Client: The target is a helix-turn-helix transcriptional regulator from Vibrionaceae: MMNTVGKKIEKLRNNAKLTKEALAKKIRVSPGAISKWELEISKPKAESAQKLAEYFKVTLSSLMTDGSNLKTQPQMVSIPYFKYISAAAGSG

The starting minibinder is: SIRALLRRTRRAANAKTKKEIRAARKFLRDYLADDDDDARKAKTDKDLKNVLKRFLRKVEKKLN

This is the structural model for those sequences.
């Protein structure tokens, strides 16, 4: 089974022993947002994804890339993954 | 559960009475406000319905 953003969020939340409501409150997102993401109806947008990555101390890229494993956010390391994000914009 | 979300979304998308419309706007805030600019900007009941129907299609596709 693919390691989706939703599955990663659920694993992170359960490891922290948080309810969906508690996590939503801690990262200041709406009450239904966690449920929607974990059910894989939608992915968090950039603002919400950054809140999740910072709260759980994981890299944004490892959180948001389907199939990837979570990577902890080192204090001293930047990973420049951003050059490929816009490639799927559909230039014709 | 995904089926519970489907039922709630259908109910919200089909709101007719003033009470149902208020409940539908709460549902939109609870599920869509963080990630959907159209949901944040939905002022009319027509806008509300259009946003909720778009979300309903996403939920239905997940059940596919």
């Amino acid at each position: 089974m693919m390691n989706t953003v939703g599955k990663k969020i659920e694993k992170l939340r359960n490891n922290a022993k948080l309810t969906k409501e508690a996590l939503a409150k801690k990262i200041r997102v709406s009450p239904g947002a966690i449920s929607k993401w974990e059910l894989e109806i939608s992915k968090p947008k950039a603002e919400s994804a950054q809140k999740l990555a910072e709260y759980f101390k994981v890299t944004l890229s490892s959180l948001m890339t389907d199939g990837s494993n979570l990577k902890t956010q080192p204090q001293m390391v930047s990973i420049p993954y951003f050059k490929y994000i816009s490639a799927a914009a559909g230039s014709g | 559960s995904i089926r519970a979300l489907l039922r709630r979304t259908r109910r919200a998308a089909n709101a007719k009475t003033k009470k149902e419309i208020r409940a539908a706007r709460k549902f939109l805030r609870d599920y869509l406000a963080d990630d959907d600019d159209d949901a944040r900007k939905a002022k009319t009941d027509k806008d509300l319905k259009n946003v909720l129907k778009r979300f309903l299609r996403k939920v239905e596709k997940k059940l596919n």

Consultant: All structures and outcomes here are computed predictions, untested by experiment.

Client: Do the binder edits Lys16→Arg, Lys43→Arg and Lys49→Leu, at positions with no steady target contact, undermine the starting design?

Consultant: No, predicted binding keeps pace. The new side chains also stay off the target, and the starting sequence remains the working design.

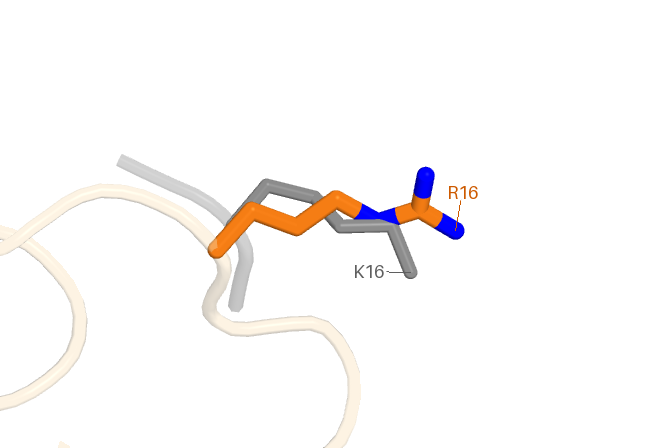
Lys16→Arg, with the old side chain gray and the new one orange; target residues, blue in close-ups, are too distant to appear. Here and below, any dashes link polar atoms that lie close in one sampled model; the text goes by what most predictions agree on, which may be fewer bonds.

Client: Leu5 in helix 1 grazes target Leu39 and Ile41, while Lys19 and Leu63 lack steady contacts. Should I worry that Leu5→Met, Lys19→Ala and Leu63→Ala might wreck binding?

Consultant: No, they are predicted to enhance it, and they carry forward. Met5 packs against both target residues. Its flexible, nonpolar chain may fit this hydrophobic patch better, though the alanines could contribute.

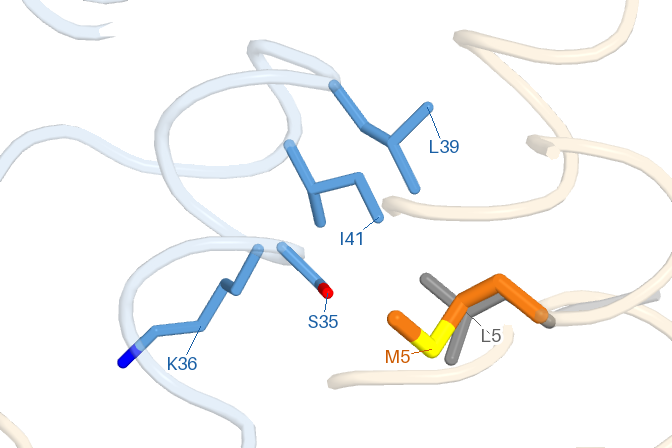
Leu5→Met beside target Ser35, Lys36, Leu39 and Ile41.

Client: Does the variant with Lys16→Arg, Lys18→Pro and Arg54→Lys, all outside the interface, lose or gain affinity?

Consultant: It gains predicted affinity and becomes the working design. None of the new residues engages the target, so contacts don't explain the gain.

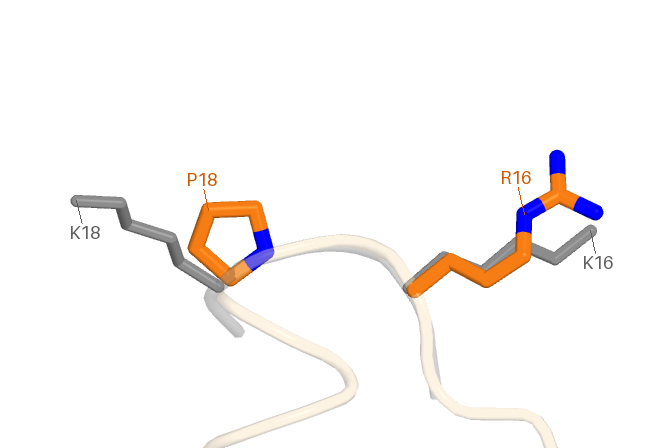
Lys16→Arg and Lys18→Pro, with no target residue near enough to draw.

Client: Any binding penalty from Ala33→Val, Lys49→Leu and Lys62→Val? Only Lys62, in helix 4, has a steady partner, forming a salt bridge with target Glu40.

Consultant: None; the prediction is a bonus, and the edits are kept. Val62 rests against target Ile41, and Val33 brushes target Ser30. Nonpolar packing may be worth more here than the salt bridge, but that edit isn't isolated.

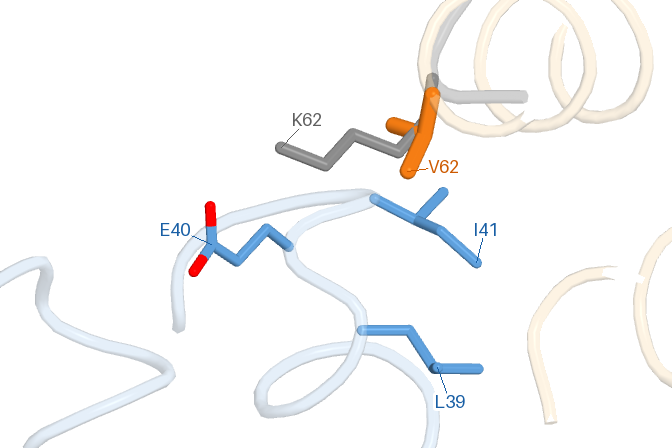
Lys62→Val beside target Leu39, Glu40 and Ile41.

Client: Met5 covers target Leu39 and Ile41, Tyr31 in helix 2 lies on target Gly32, and loop residue Asp34 hydrogen-bonds to target Ser30. Is binding lower or higher after Met5→Trp, Tyr31→Trp and Asp34→Phe?

Consultant: Far lower, as modelled. The rings all reach the target, but Phe34 cannot reproduce the aspartate's hydrogen bonds, and binder Asp30 loses its own to target Ser30 and Gly32. The added bulk probably disturbs a close polar fit.

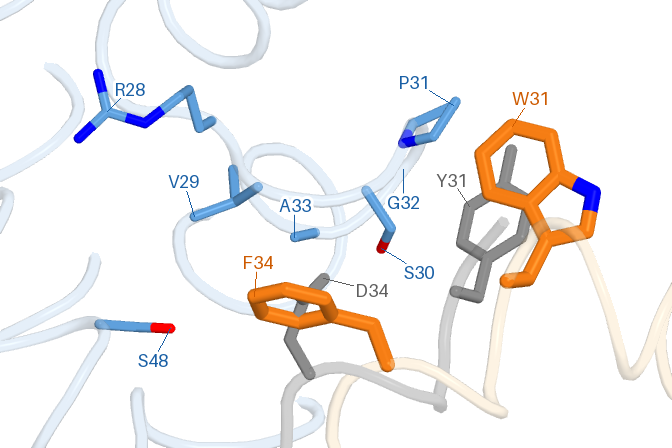
Asp34→Phe and Tyr31→Trp near target Val29, Ser30, Pro31 and Gly32.

Client: Will the variant with Ser1→Asn, Tyr31→Phe, Leu32→Ile and Lys58→Arg bind worse? Tyr31 meets target Gly32 and, through its backbone, target Lys36; the others only skim the surface.

Consultant: Yes, it is predicted to bind worse. Phe31 retains those contacts and the rest stay marginal, leaving no evident cause.

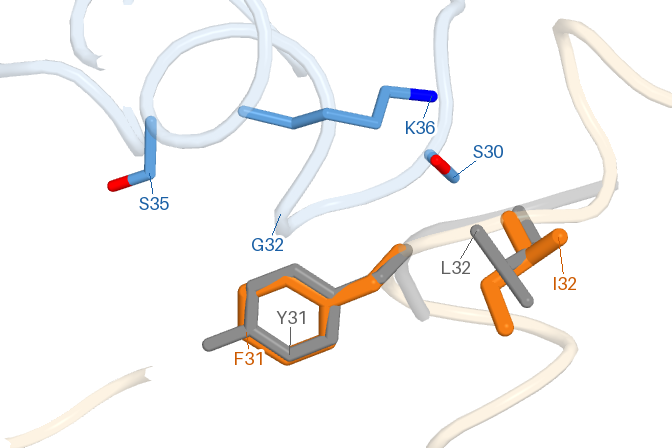
Tyr31→Phe and Leu32→Ile near target Ser30, Gly32, Ser35 and Lys36.

Client: Loop residue Asp35 pairs with target Lys36 and hydrogen-bonds to target Trp37 and the target's Lys45 backbone. Phe55 and Val59 press on target Ile41. Do Asp35→Lys, Phe55→Tyr and Val59→Leu undermine the working design?

Consultant: Yes, severely, in the prediction. No reliable binding pose emerges. A positive charge among the target's lysines is a plausible cause, though the helix 4 edits may share the blame.

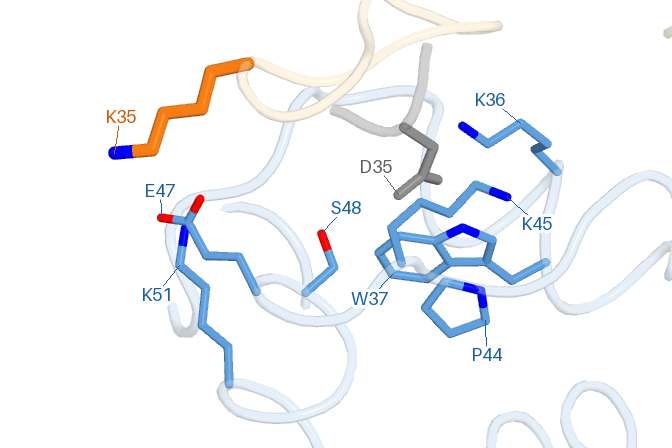
Asp35→Lys overlaid on the earlier pose, near target Lys36, Trp37 and Lys45.

Client: I'm worried about Met5→Tyr, Asp34→Leu and Asp35→Thr, since the old residues hold target Ile41, Ser30 and Trp37, respectively. Should I be?

Consultant: Yes, binding is predicted to worsen greatly. The binder can't be placed with confidence, perhaps because both loop carboxylates, good hydrogen-bond acceptors, are gone.

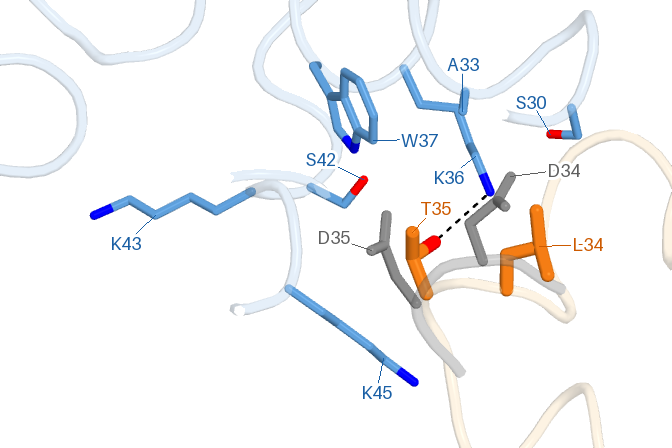
Asp35→Thr and Asp34→Leu near target Ser30, Lys36, Trp37 and Lys45.

Client: Is affinity lost or gained with Leu28→Val, Lys43→Arg, Leu48→Val and Phe55→Asp? Only Phe55 contacts the target, at its Lys36 and Ile41.

Consultant: Predicted affinity is gained, and this becomes the working design. Asp55 forms a salt bridge with target Lys36, which gives up its bridge to binder Asp35 and packs against binder Met5 and Tyr31. An acid on helix 4 may hold that lysine more favorably, although the other edits could matter.

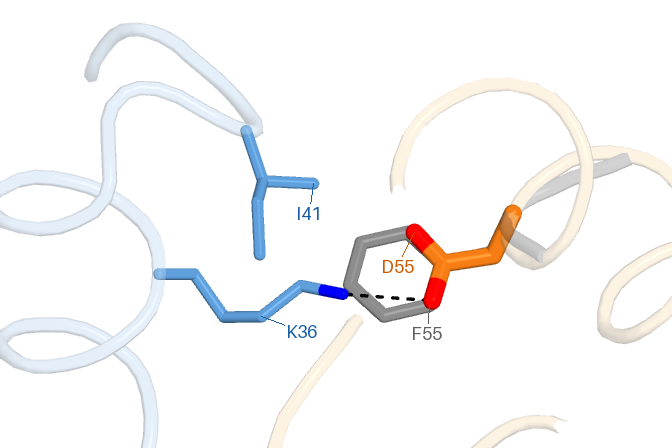
Phe55→Asp beside target Lys36 and Ile41.

Client: Asp30 in helix 2 hydrogen-bonds through its backbone to target Ser30 and Gly32. Met5 covers target Lys36, Leu39 and Ile41, and Lys58 grazes the last of these. Any penalty from Met5→Arg, Asp30→Leu and Lys58→Arg?

Consultant: Yes, a large predicted penalty. Leu30 keeps the backbone bonds, but Arg5 brings charge onto the hydrophobic patch, and neither it nor Tyr31 packs against target Lys36. That mismatch may contribute, as may losing the acid.

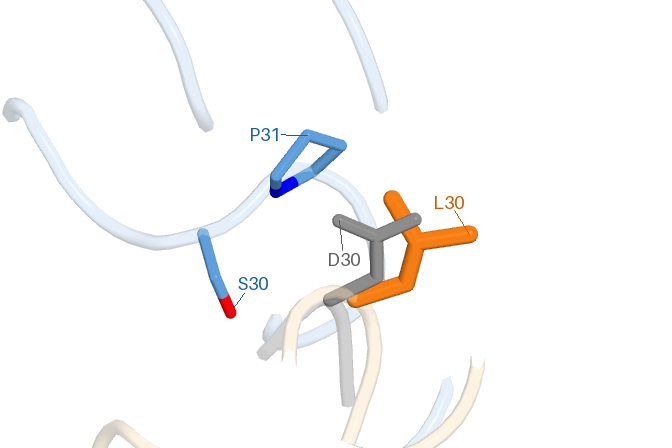
Asp30→Leu beside target Ser30 and Pro31.

Client: Ile2 lies on target Leu39 and Ile41, Tyr31 on target Gly32 and Lys36, and Asp35 now hydrogen-bonds to target Trp37 and Ser42. Is binding lower or higher after Ile2→Ser, Tyr31→Asp and Asp35→Lys?

Consultant: It is expected to be much lower, with no dependable pose. Removing nonpolar packing while reversing a loop charge probably takes away too much support.

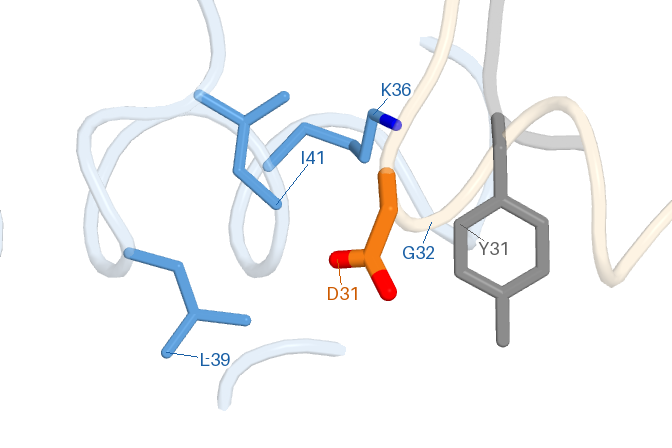
Tyr31→Asp overlaid on the earlier pose, near target Gly32, Lys36, Leu39 and Ile41.

Client: Will the variant with Asp30→Glu, Tyr31→Trp and Val62→Glu bind worse? The first two positions meet target Gly32, and Val62 meets target Ile41.

Consultant: Yes, far worse by prediction. Glu30 keeps the backbone bonds and Trp31 also reaches target Ser35, but Glu62 sits close to target Glu40. Repulsion between those acids may hurt, as may the larger residues on helix 2.

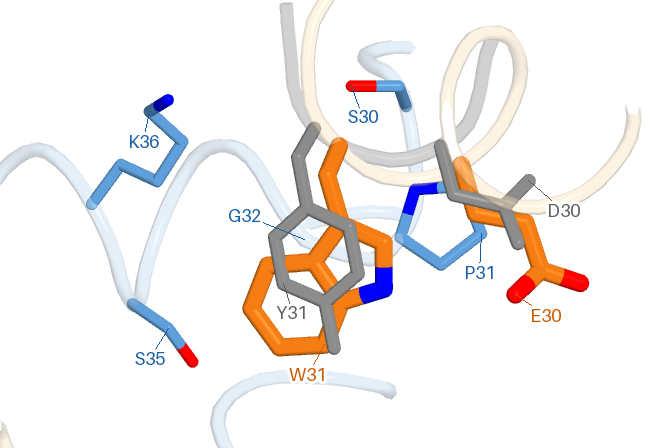
Asp30→Glu and Tyr31→Trp near target Ser30, Pro31, Gly32, Ser35 and Lys36.

Client: Do Asp30→Glu, Asp55→Tyr and Leu56→Ala undermine the working design? Asp30 bonds to target Ser30 and Gly32, Asp55 pairs with target Lys36, and Leu56 has no steady target partner.

Consultant: Yes, computed binding falls sharply. Glu30 again preserves the backbone bonds, while Tyr55 trades the salt bridge for packing on target Lys36 and Ile41. The lost charge pair may matter, though Glu30 is common to this setback and the previous one.

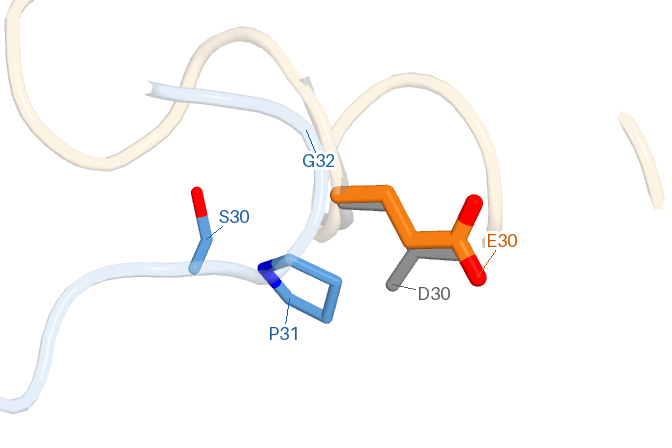
Asp30→Glu beside target Ser30, Pro31 and Gly32.

Client: Should I fear for binding with Asp30→Asn, Asp36→Glu and Val59→Ile? Asp30 makes those backbone bonds, Asp36 brushes target Lys45, and Val59 rests on target Ile41.

Consultant: Yes, it is predicted to worsen greatly. Asn30 keeps the bond to target Ser30 but loses the one to target Gly32, while the other contacts persist. Even conservative edits may shift the backbone out of alignment.

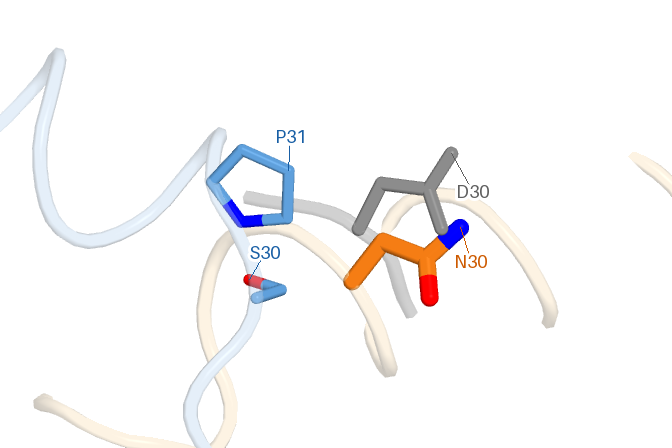
Asp30→Asn beside target Ser30 and Pro31.

Client: Tyr31 packs against target Gly32 and Lys36, while Val33 and Lys58 lightly touch target Ser30 and Ile41, respectively. Do Tyr31→Phe, Val33→Ser and Lys58→Arg lose or gain affinity?

Consultant: They lose a great deal of predicted affinity. Phe31 packs similarly, but Ser33 has no steady contact, Ile2 leaves target Leu39, and Asp35 stops packing on target Ser42. The tyrosine hydroxyl might matter, but both Phe31 variants also carry Arg58, so the effects can't be separated.

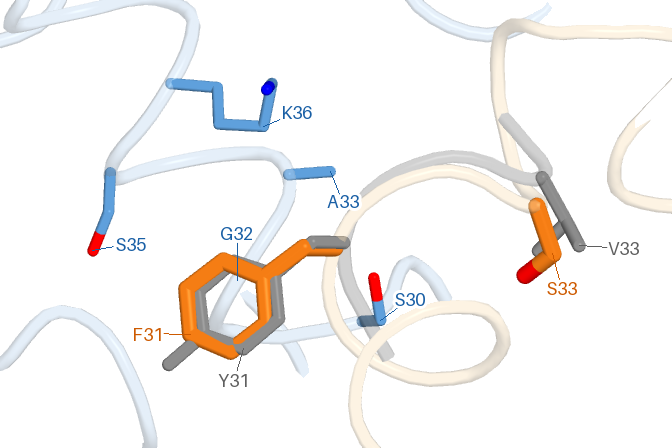
Tyr31→Phe and Val33→Ser near target Ser30, Gly32 and Lys36.

Client: Any penalty from Tyr31→His, Asp55→Phe and Glu60→Arg? Tyr31 and Asp55 both engage target Lys36, and Glu60 is off the interface.

Consultant: Yes, a predicted penalty. Phe55 packs without a salt bridge, target Lys36 turns to binder Asp35 and the backbone of His31, and Met5 slips off target Lys36 and Ile41. This fits a preference for Asp55 without proving it.

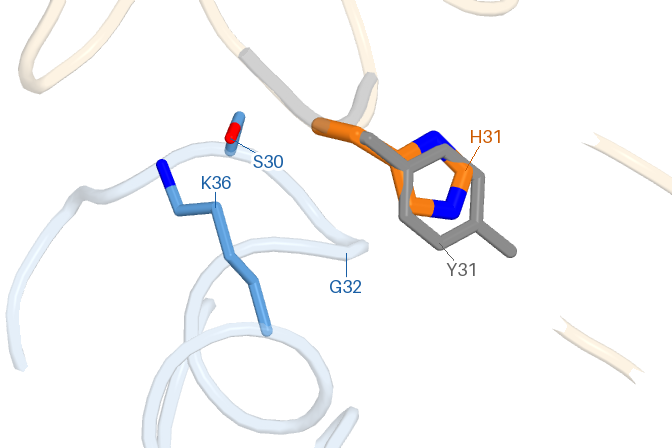
Tyr31→His beside target Ser30, Gly32 and Lys36.

Client: Is binding lower or higher after Ala23→Glu, Val33→Leu and Val62→Lys? Ala23 has no steady contact, Val33 skims target Ser30, and Val62 sits on target Ile41.

Consultant: Lower, as modelled. Lys62 restores the salt bridge to target Glu40 and still reaches target Ile41, yet Ile2 loses its packing on target Leu39, as does Asp35 on target Trp37. The bridge apparently doesn't offset the other changes.

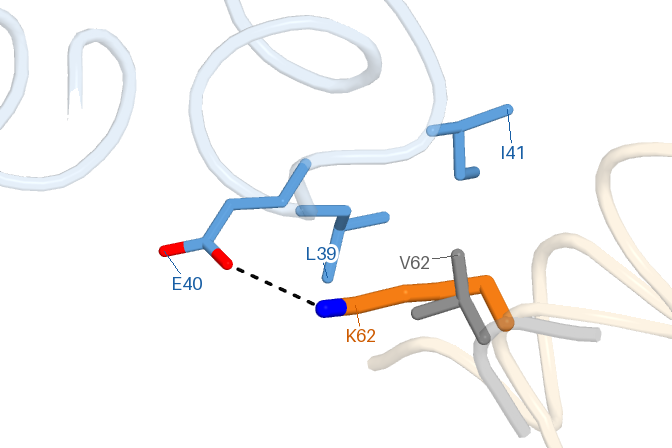
Val62→Lys beside target Leu39, Glu40 and Ile41.

Client: Arg29 grazes target Ser30, Asp35 bonds to target Trp37 and Ser42, and Asp37 in helix 3 pairs with target Lys45. Will the variant with Arg29→Met, Asp35→Lys and Asp37→Ser bind worse?

Consultant: Yes, predicted binding is far worse, and the pose is uncertain. Removing acids and adding a lysine probably suits this positively charged stretch of target poorly.

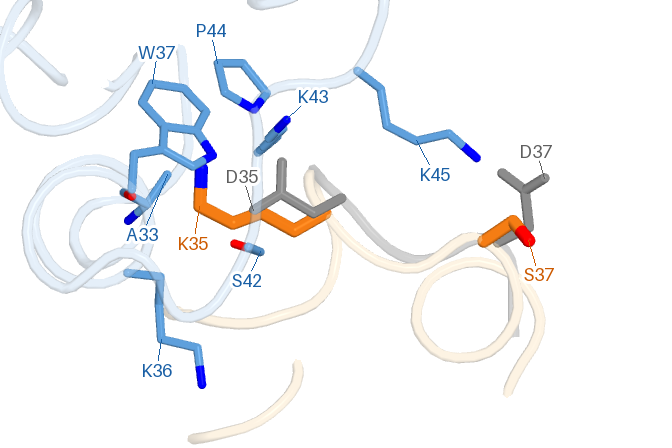
Asp35→Lys and Asp37→Ser overlaid on the earlier pose, near target Lys36, Trp37, Ser42 and Lys45.

Client: Do Asp30→Phe, Tyr31→Arg and Asp35→Glu undermine what the old residues do around target Ser30, Gly32, Lys36 and Trp37?

Consultant: Yes, modelled binding drops steeply, with no trustworthy pose to inspect. Arg31 may repel target Lys36, and Glu35 may be too long for the aspartate's hydrogen bonds, but no edit can be singled out.

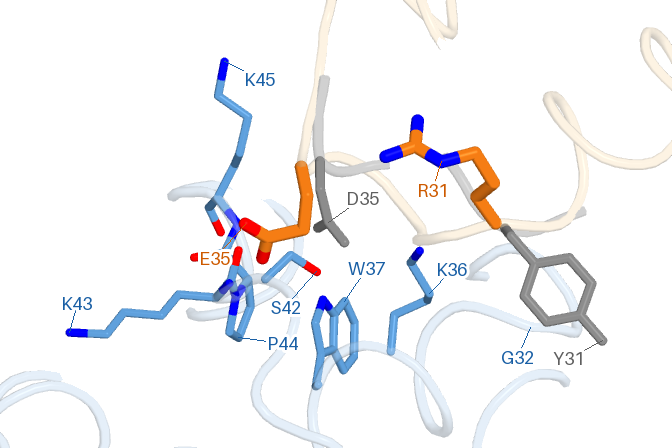
Asp35→Glu and Tyr31→Arg overlaid on the earlier pose, near target Gly32, Lys36, Trp37 and Ser42.

Client: Which design comes out best overall?

Consultant: The working design that introduces Asp55, which has a confidently modelled interface and is predicted to bind far better than the start. It carries Leu5→Met, Lys16→Arg, Lys18→Pro, Lys19→Ala, Leu28→Val, Ala33→Val, Lys43→Arg, Leu48→Val, Lys49→Leu, Arg54→Lys, Phe55→Asp, Lys62→Val and Leu63→Ala.

Its sequence is: SIRAMLRRTRRAANARTPAEIRAARKFVRDYLVDDDDDARKARTDKDVLNVLKKDLRKVEKVAN

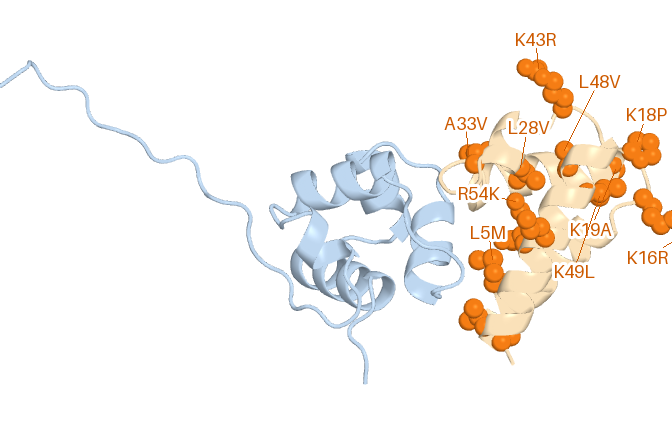
The final complex, with the target pale blue, the binder pale orange and side chains that differ from the start as orange spheres.

Client: What does this target want from a binder?

Consultant: The predictions favor nonpolar side chains of modest size over the target's Leu39 and Ile41 patch, supplied by binder Ile2, Met5, Val59 and Val62, along with Tyr31 against target Gly32 and Lys36. Aspartates carry the polar side: Asp30 and Asp34 around target Ser30, Asp35 at target Trp37 and Ser42, Asp37 opposite target Lys45, and Asp55 opposite target Lys36.

Because the edits come in groups, each preference is an inference. Still, every variant replacing binder Asp30, Tyr31, Asp34 or Asp35 fares worse, even with a close chemical relative. The predictions favor keeping those residues, and avoiding positive charge at binder position 35, charge or large rings at 5, and an acid at 62 beside target Glu40.